The binder covers a patch on the glycine cleavage system H protein of Rhodospirillales where a strand, exposing a valine and a phenylalanine, runs beside a short helical stretch. Acidic side chains and a lysine lie among the nonpolar groups. The binder is a 65-residue miniprotein that meets this surface with its second and third helices.

Target sequence: MAELFYTQEHQWISIENTVGTVGITDFAQKQLGDLVFVECPEVQKLYYKNEEVAVVESSKAASEVYMPVDGIILEINLILEAKPSLINSDPEGKGWIFRTKISNITDLRQLMDLKNYKSFLEESN

Starting binder: SVEEDMKEMRKKLRKVKTFEELPEAIKAIKKVIREYLKQGRTEELNKEQKETDKVVEKKLEKLEQ

A model of the two together, with the target as the first chain:
């Protein structure tokens, strides 16, 4: 399993070479509840770090998904457009939202690893 | 109605025979969901989602053989 990196906004990213796979964390999907809709980003579009790149919606709330690094969208998880609940059942695996070509892989060093993310969650409670 | 439209979308998805046909059927489902979300009919959509999930899951299993 590739190592995940995390943002304070509860996105995760895993990296293989210069391609990042991005989704929302298990914590985030639990806070939202059952998802009913996912708006994926545009393929082949450049998004900058902290730009809104996707939206996930539950019966309770809509939540923006922010781009964790600068990158161009390579592909989206098309299944989410018909089965948003995949994020609820496997948020950090099959529930990935999009893949991006990462502009500068060294920017990942500024994100949290799992240990730091768990500490962040404990402090934010 | 949400129920009637989602049943029709599920029928369309069941007819998909190849992975190349899948994106168009999924796009149709997304359009219906988005339209009813704009109308605030989230609970009706949620009631239909379990059946749609079953159809999606079975279709993916069949196509991935």
């Amino acid at each position: 399993m590739a190592e995940l990196f995390y943002t304070q906004e509860h996105q995760w990213i895993s990296i293989e070479n210069t391609v990042g796979t991005v989704g929302i964390t298990d914590f985030a999907q639990k806070q939202l509840g059952d998802l009913v809709f996912v708006e994926c980003p545009e393929v082949q579009k450049l998004y900058y770090k902290n730009e809104e790149v996707a939206v996930v919606e539950s019966s309770k709330a809509a939540s923006e998904v922010y781009m964790p690094v600068d990158g161009i969208i390579l592909e989206i998880n098309l299944i989410l457009e018909a089965k948003p609940s995949l994020i609820n059942s496997d948020p950090e695996g099959k529930g990935w939202i999009f893949r991006t070509k990462i502009s500068n892989i060294t920017d990942l060093r500024q994100l949290m690893d799992l240990k730091n993310y768990k500490s962040f969650l404990e402090e934010s409670n | 109605s949400v129920e009637e439209d989602m049943k029709e979308m599920r029928k369309k998805l069941r007819k998909v025979k190849t992975f190349e046909e899948l994106p168009e059927a999924i796009k149709a489902i997304k359009k219906v969901i988005r339209e009813y979300l704009k109308q605030g009919r989230t609970e009706e959509l949620n009631k239909e989602q379990k059946e749609t999930d079953k159809v999606v899951e079975k279709k993916l299993e069949k196509l991935e053989q």

Helix 2 lies across the target's Phe37 and the stretch from Leu78 to Ala82, while helix 3 reaches from the target's Ser59 and Val36 to its Lys83 and Ile79. All structures and outcomes here are computed estimates of how well the proteins fit, untested by experiment. Each mutant makes one swap in the reference, the best design so far, which at first is the starting binder.

## Mutant 1: R34F

Arg34 in binder helix 2 rests against the target's Phe37. With phenylalanine in its place, the mutant underperforms the reference by a wide margin in silico. No reliable pose emerges, so contacts cannot explain the loss, though a positive charge may matter beside this acidic surface.

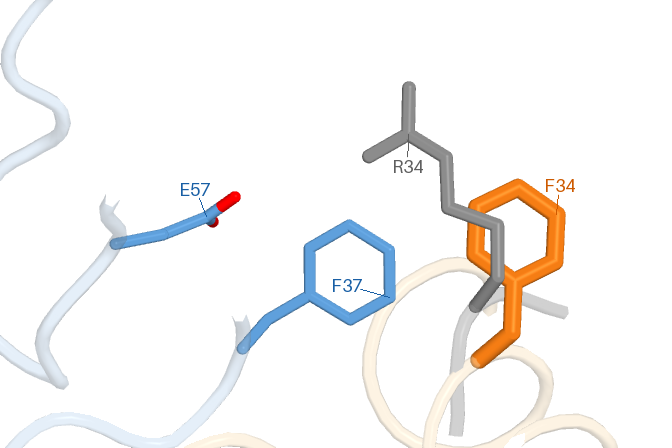
The R34F swap near target Phe37 and Glu57, with the old side chain gray, the new one orange and target residues blue. In every panel, a dashed line is a polar contact in that particular model; the discussion ignores those that don't recur across predictions.

## Mutant 2: Q49E

Gln49 in binder helix 3 hydrogen-bonds to the backbone of target Ala82. Glutamate here underperforms severely, and the model cannot place the binder with confidence. Glutamate has nearly the same shape, so the likely trouble is losing a hydrogen-bond donor while bringing a charge into the interface.

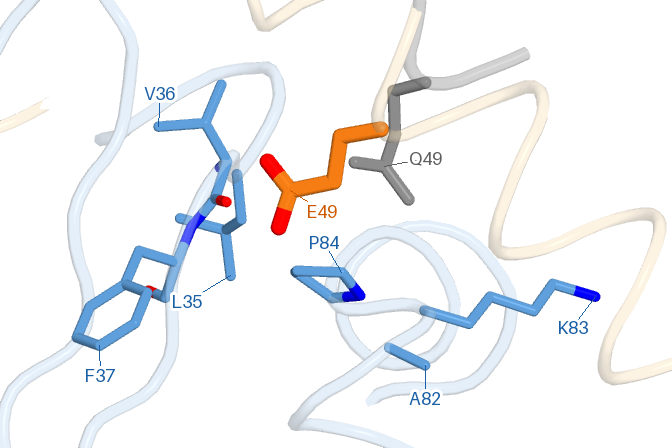
Q49E laid onto the earlier design's pose, with target Leu35, Val36, Phe37, Ala82, Lys83 and Pro84.

## Mutant 3: L37R

Arginine replaces the binder's Leu37, another helix 2 neighbor of target Phe37. The result greatly underperforms the reference. Its bound arrangement is uncertain, but a long, charged side chain is plausibly a poor substitute for leucine against the ring.

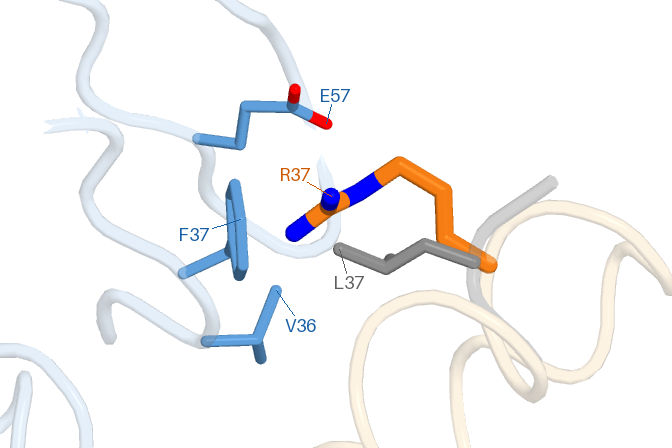
L37R superimposed on the earlier design's pose, beside target Val36, Phe37 and Glu57.

## Mutant 4: E57D

The binder's Glu57, in helix 3, forms a salt bridge with target Lys83, and aspartate shortens it by one methylene. This mutant outperforms the reference in silico and takes its place.

The salt bridge survives, and contacts shift further along the helix. Binder Leu45 now touches target Val36 while binder Thr42 leaves it, and binder Gln49 moves its hydrogen bond from the backbone of target Ala82 to that of Val36. The shorter acid may seat helix 3 more favorably against the strand.

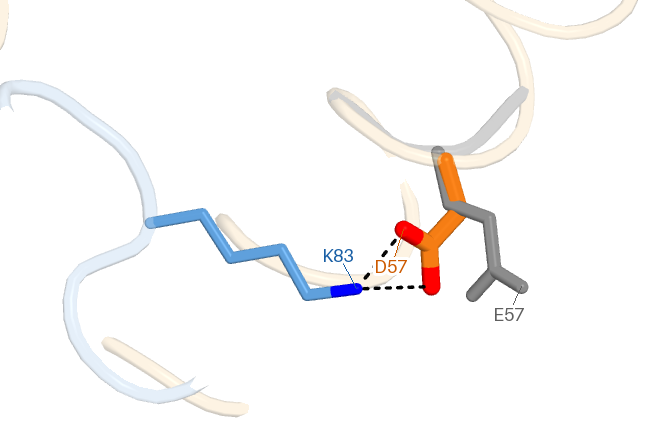
The E57D swap beside target Lys83.

## Mutant 5: I33A

Ile33 in binder helix 2 contacts target Phe37. Trimmed to alanine, it gives a design that outperforms the reference, and the swap is carried forward. Ala33 still reaches the ring, and binder Thr42 gains a hydrogen bond to the backbone of target Ser59. A methyl group seems sufficient here, and removing bulk may let the helices settle closer to the target.

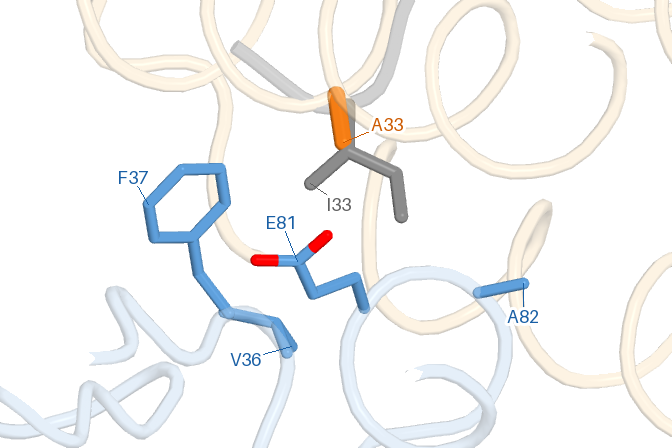
I33A with target Val36, Phe37, Glu81 and Ala82.

## Mutant 6: N46K

Lysine replaces Asn46, which sits in binder helix 3 against target Val36. The mutant outperforms the reference, making E57D/I33A/N46K the new basis for comparison.

Lys46 keeps the valine contact and reaches target Asp34, forming a salt bridge. Binder Gln49 also picks up target Pro84, although the hydrogen bond from binder Thr42 is lost. Lysine probably suits this site because its hydrocarbon stem can lie along the valine while its tip meets the acid.

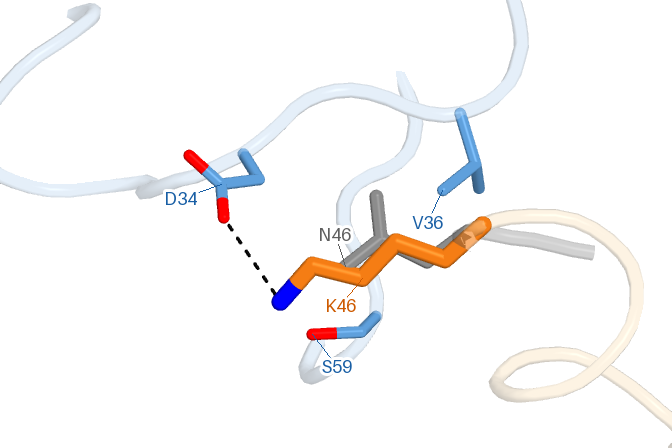
N46K near the target's Asp34, Val36 and Ser59.

## Mutant 7: K62E

Lys62, near the end of binder helix 3, has no lasting contact with the target. Reversing its charge leaves the design about level with the reference, and the swap is not kept. Glu62 is likewise unengaged, which probably explains the indifference.

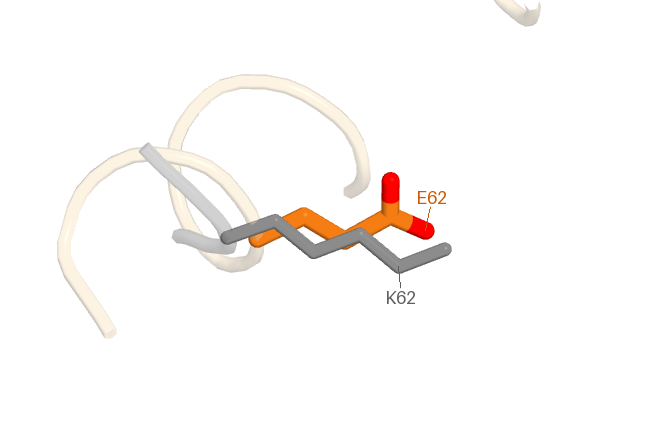
K62E, with no target residue near enough to draw.

## Mutant 8: K30M

Lys30 in binder helix 2 lies against target Phe37 and Glu81 and forms salt bridges with target Glu39 and Glu81. Methionine, similar in length but uncharged, underperforms badly in silico. It preserves the packing and loses both salt bridges, which suggests that the charge supplies much of this position's value.

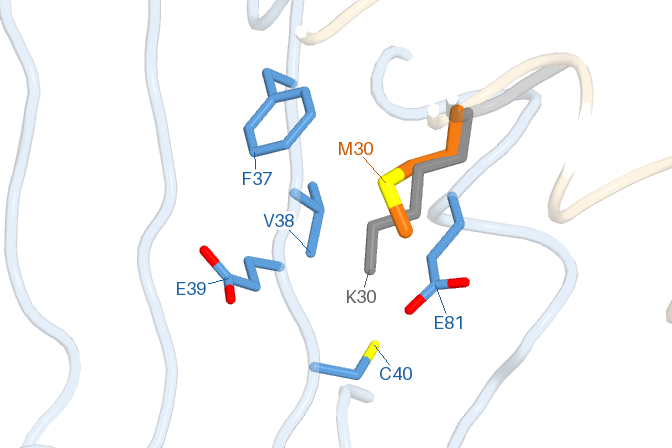
K30M among target Phe37, Val38, Glu39, Cys40 and Glu81.

## Mutant 9: I29M

The binder's Ile29, in helix 2, touches target Ala82. Swapping it for methionine yields a mutant that underperforms the reference. Met29 makes no stable target contact, and binder Gln49 loses target Pro84. The branched, less flexible isoleucine may be better at holding a surface against the small alanine.

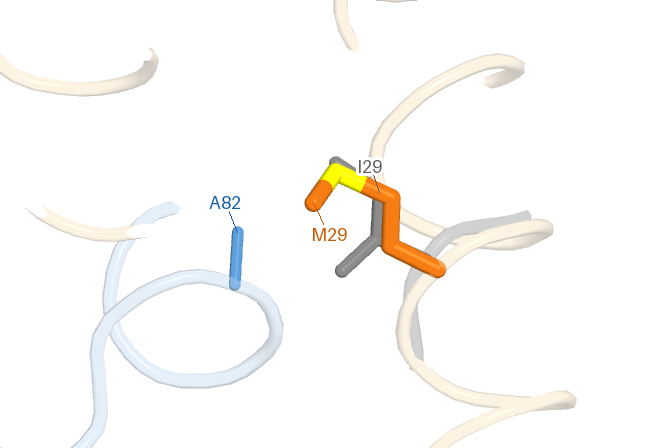
The I29M swap next to target Ala82.

## Mutant 10: D53N

Asp53 in binder helix 3 leans on target Lys83 and hydrogen-bonds to target Ser85. Its neutral counterpart, asparagine, underperforms. Both contacts persist, though binder Ile26 loses touch with target Ile79. The local contacts do not explain the decline, but weaker electrostatic attraction to the lysine could contribute.

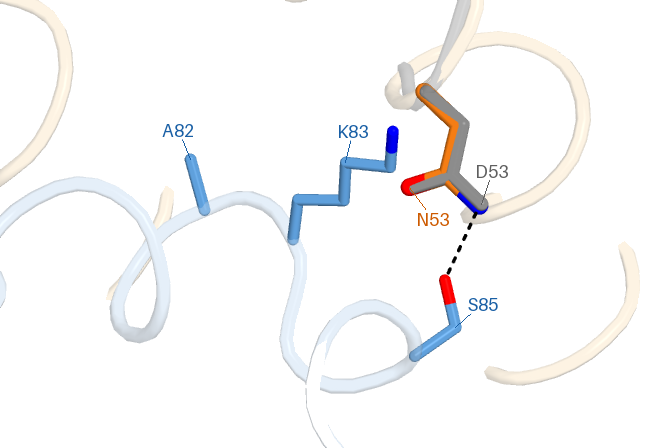
D53N with target Ala82, Lys83 and Ser85.

## Mutant 11: D57Y

Tyrosine replaces the binder's Asp57, the salt-bridge partner of target Lys83. This mutant underperforms heavily, with no trustworthy pose to inspect. Both acids tried here pair with the lysine, so losing the charge and adding a bulky ring is a likely cause.

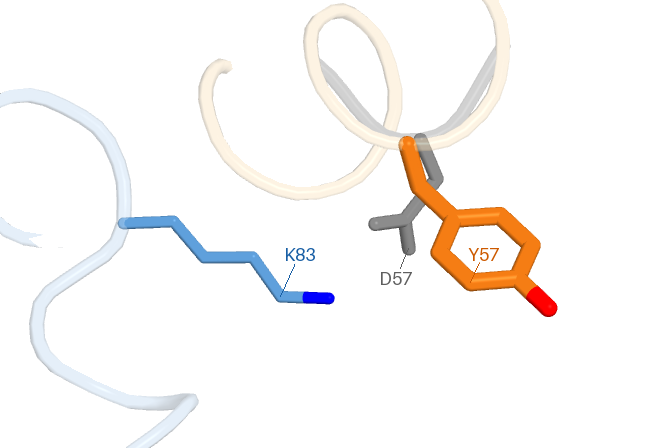
D57Y laid onto the earlier design's pose, beside target Lys83.

## Mutant 12: I26V

Ile26 in binder helix 2 nestles among target Leu78, Ile79, Glu81 and Ala82. The smaller valine roughly matches the reference, which stays unchanged. Val26 retains only Glu81 and Ala82 of those partners, while binder Val56 gains a contact with target Ala82 that may offset the loss.

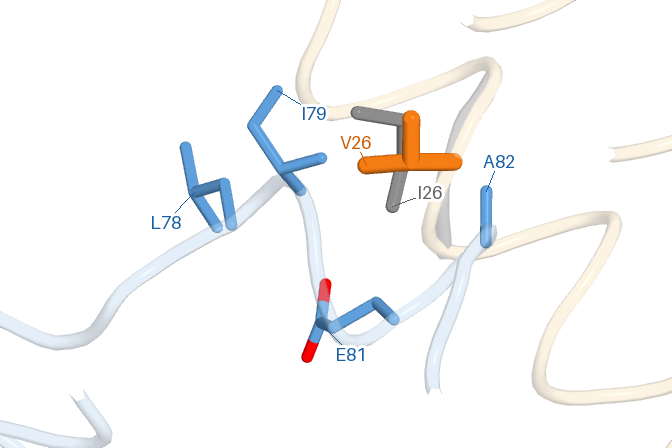
I26V against target Leu78, Ile79, Glu81 and Ala82.

## Mutant 13: K30R

This swap puts arginine in place of binder Lys30, which bridges target Glu39 and Glu81. In silico, the mutant underperforms. Arg30 still lies against target Phe37 and Glu81 but forms a salt bridge only with Glu39. Together with the larger loss for methionine, this suggests that the site needs a positive charge positioned to serve both acids.

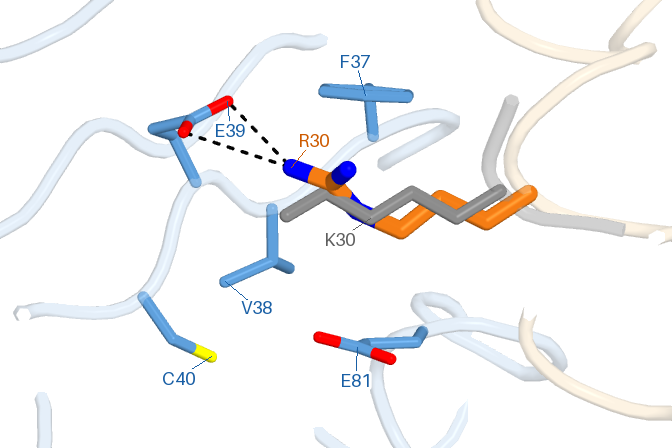
K30R with target Phe37, Val38, Glu39, Cys40 and Glu81.

## Mutant 14: K46R

The binder's Lys46 touches target Val36 and pairs with target Asp34. Arginine performs about equally well and is not adopted. It keeps both interactions, although binder Gln49 slips off target Pro84. This site apparently accepts either shape of positive side chain.

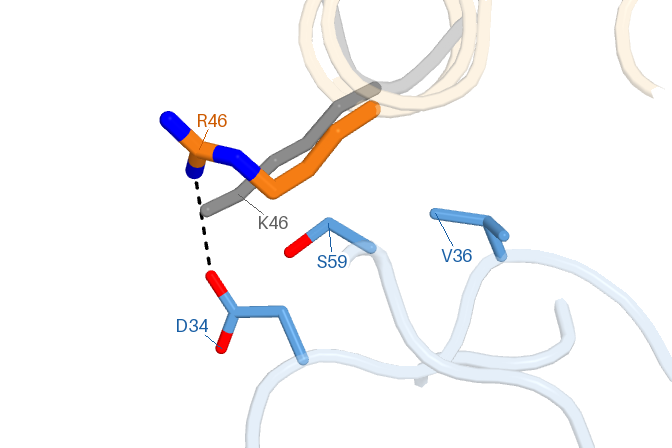
K46R beside target Asp34, Val36 and Ser59.

## Mutant 15: T42Q

Thr42, early in binder helix 3, meets Ser59 in a target loop. Changing it to glutamine makes no clear difference, so threonine stays. Gln42 holds the same contact, and binder Val56 gains target Ala82. This end of the interface seems to have room for a longer polar residue.

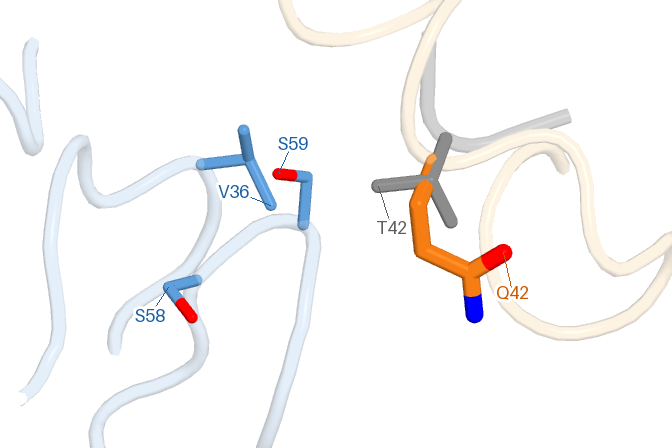
T42Q near target Val36, Ser58 and Ser59.

## Mutant 16: L45V

Leu45 in binder helix 3 sits against target Val36. With valine there, the design underperforms sharply and has no dependable bound model. The shorter side chain may fail to reach the strand, and its branching near the backbone is less suited to a helix.

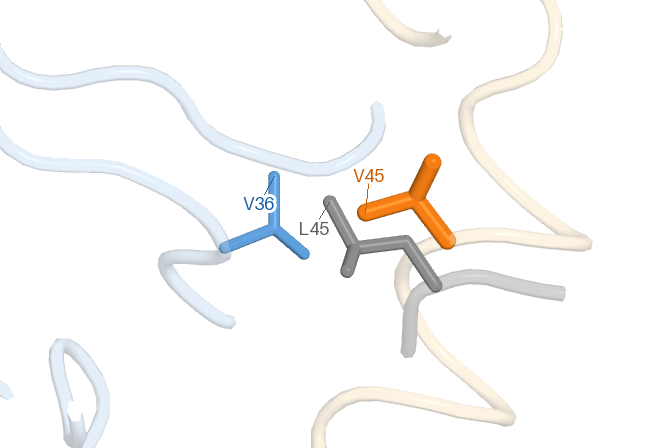
L45V with the target's Val36.

## Mutant 17: Q49F

In the reference, binder Gln49 contacts target Val36 and Pro84. Phenylalanine at this position underperforms. The ring keeps both partners and adds target Ala82, which binder Val56 also reaches, so lost contacts are not the explanation. Since glutamate also fares poorly, the site may prefer a neutral, polar group near the target's backbone.

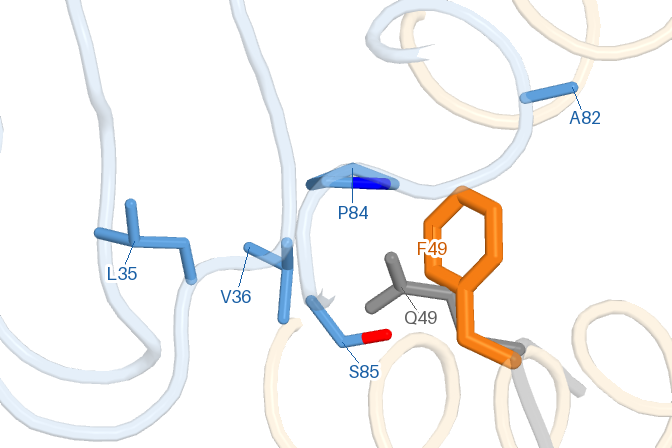
Q49F among target Leu35, Val36, Ala82, Pro84 and Ser85.

## Mutant 18: L37R

Arginine again replaces binder Leu37, now in the E57D/I33A/N46K background, where the leucine touches target Phe37 and Glu57. The mutant underperforms its reference, though less drastically than before. Arg37 keeps both contacts and adds a salt bridge to target Glu57. Binder Thr42 regains its hydrogen bond to target Ser59, while binder Gln49 loses target Pro84. The new ion pair presumably does not repay the cost of putting a charge where leucine covers the ring.

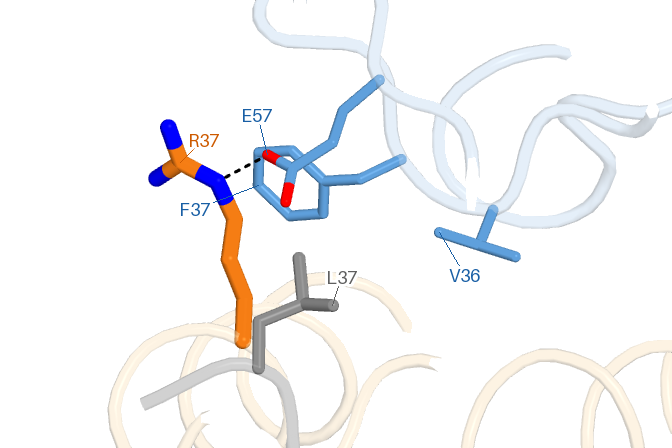
L37R beside target Val36, Phe37 and Glu57.

## What the target asks of a binder

The best design of the series is E57D/I33A/N46K, which far outperforms the starting binder in silico and has a confidently predicted interface.

Final sequence: SVEEDMKEMRKKLRKVKTFEELPEAIKAIKKVAREYLKQGRTEELKKEQKETDKVVDKKLEKLEQ

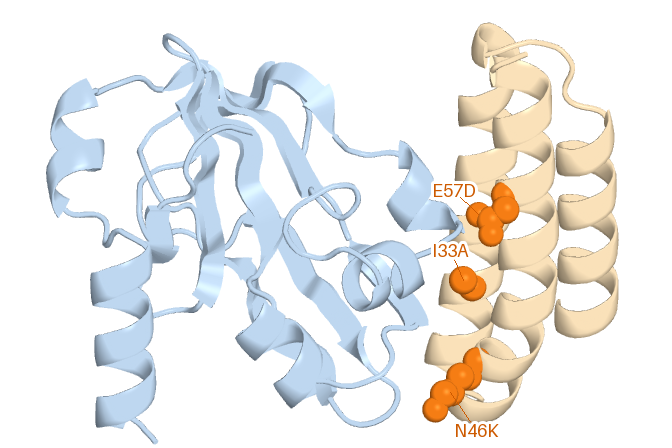
The whole final complex, with the target pale blue, the binder pale orange and the side chains that differ from the start as orange spheres.

The predictions favor a closely fitted nonpolar center. On the binder, this means a small Ala33 and a leucine at 37 against target Phe37, Leu45 against target Val36, and Ile29 against target Ala82. Between target Val36 and Pro84, the binder's neutral Gln49 is preferred to an acid or an aromatic ring.

Around that center, they favor complementary charges of the right reach. Binder Lys30 pairs with target Glu39 and Glu81, and binder Arg34 covers target Phe37 while also pairing with Glu39 in the final model. Lysine or arginine at binder position 46 meets target Asp34. Aspartates at binder positions 53 and 57 suit the region around target Lys83.

Binder positions 26, 42 and 62 tolerate the swaps tried. The changes to avoid, by these predictions, are neutralizing the charged interface positions, using arginine at 30 or 37, replacing Ile29 with methionine and shortening Leu45. An added contact is not enough to justify a swap, since the side chain must also suit its site in size and polarity.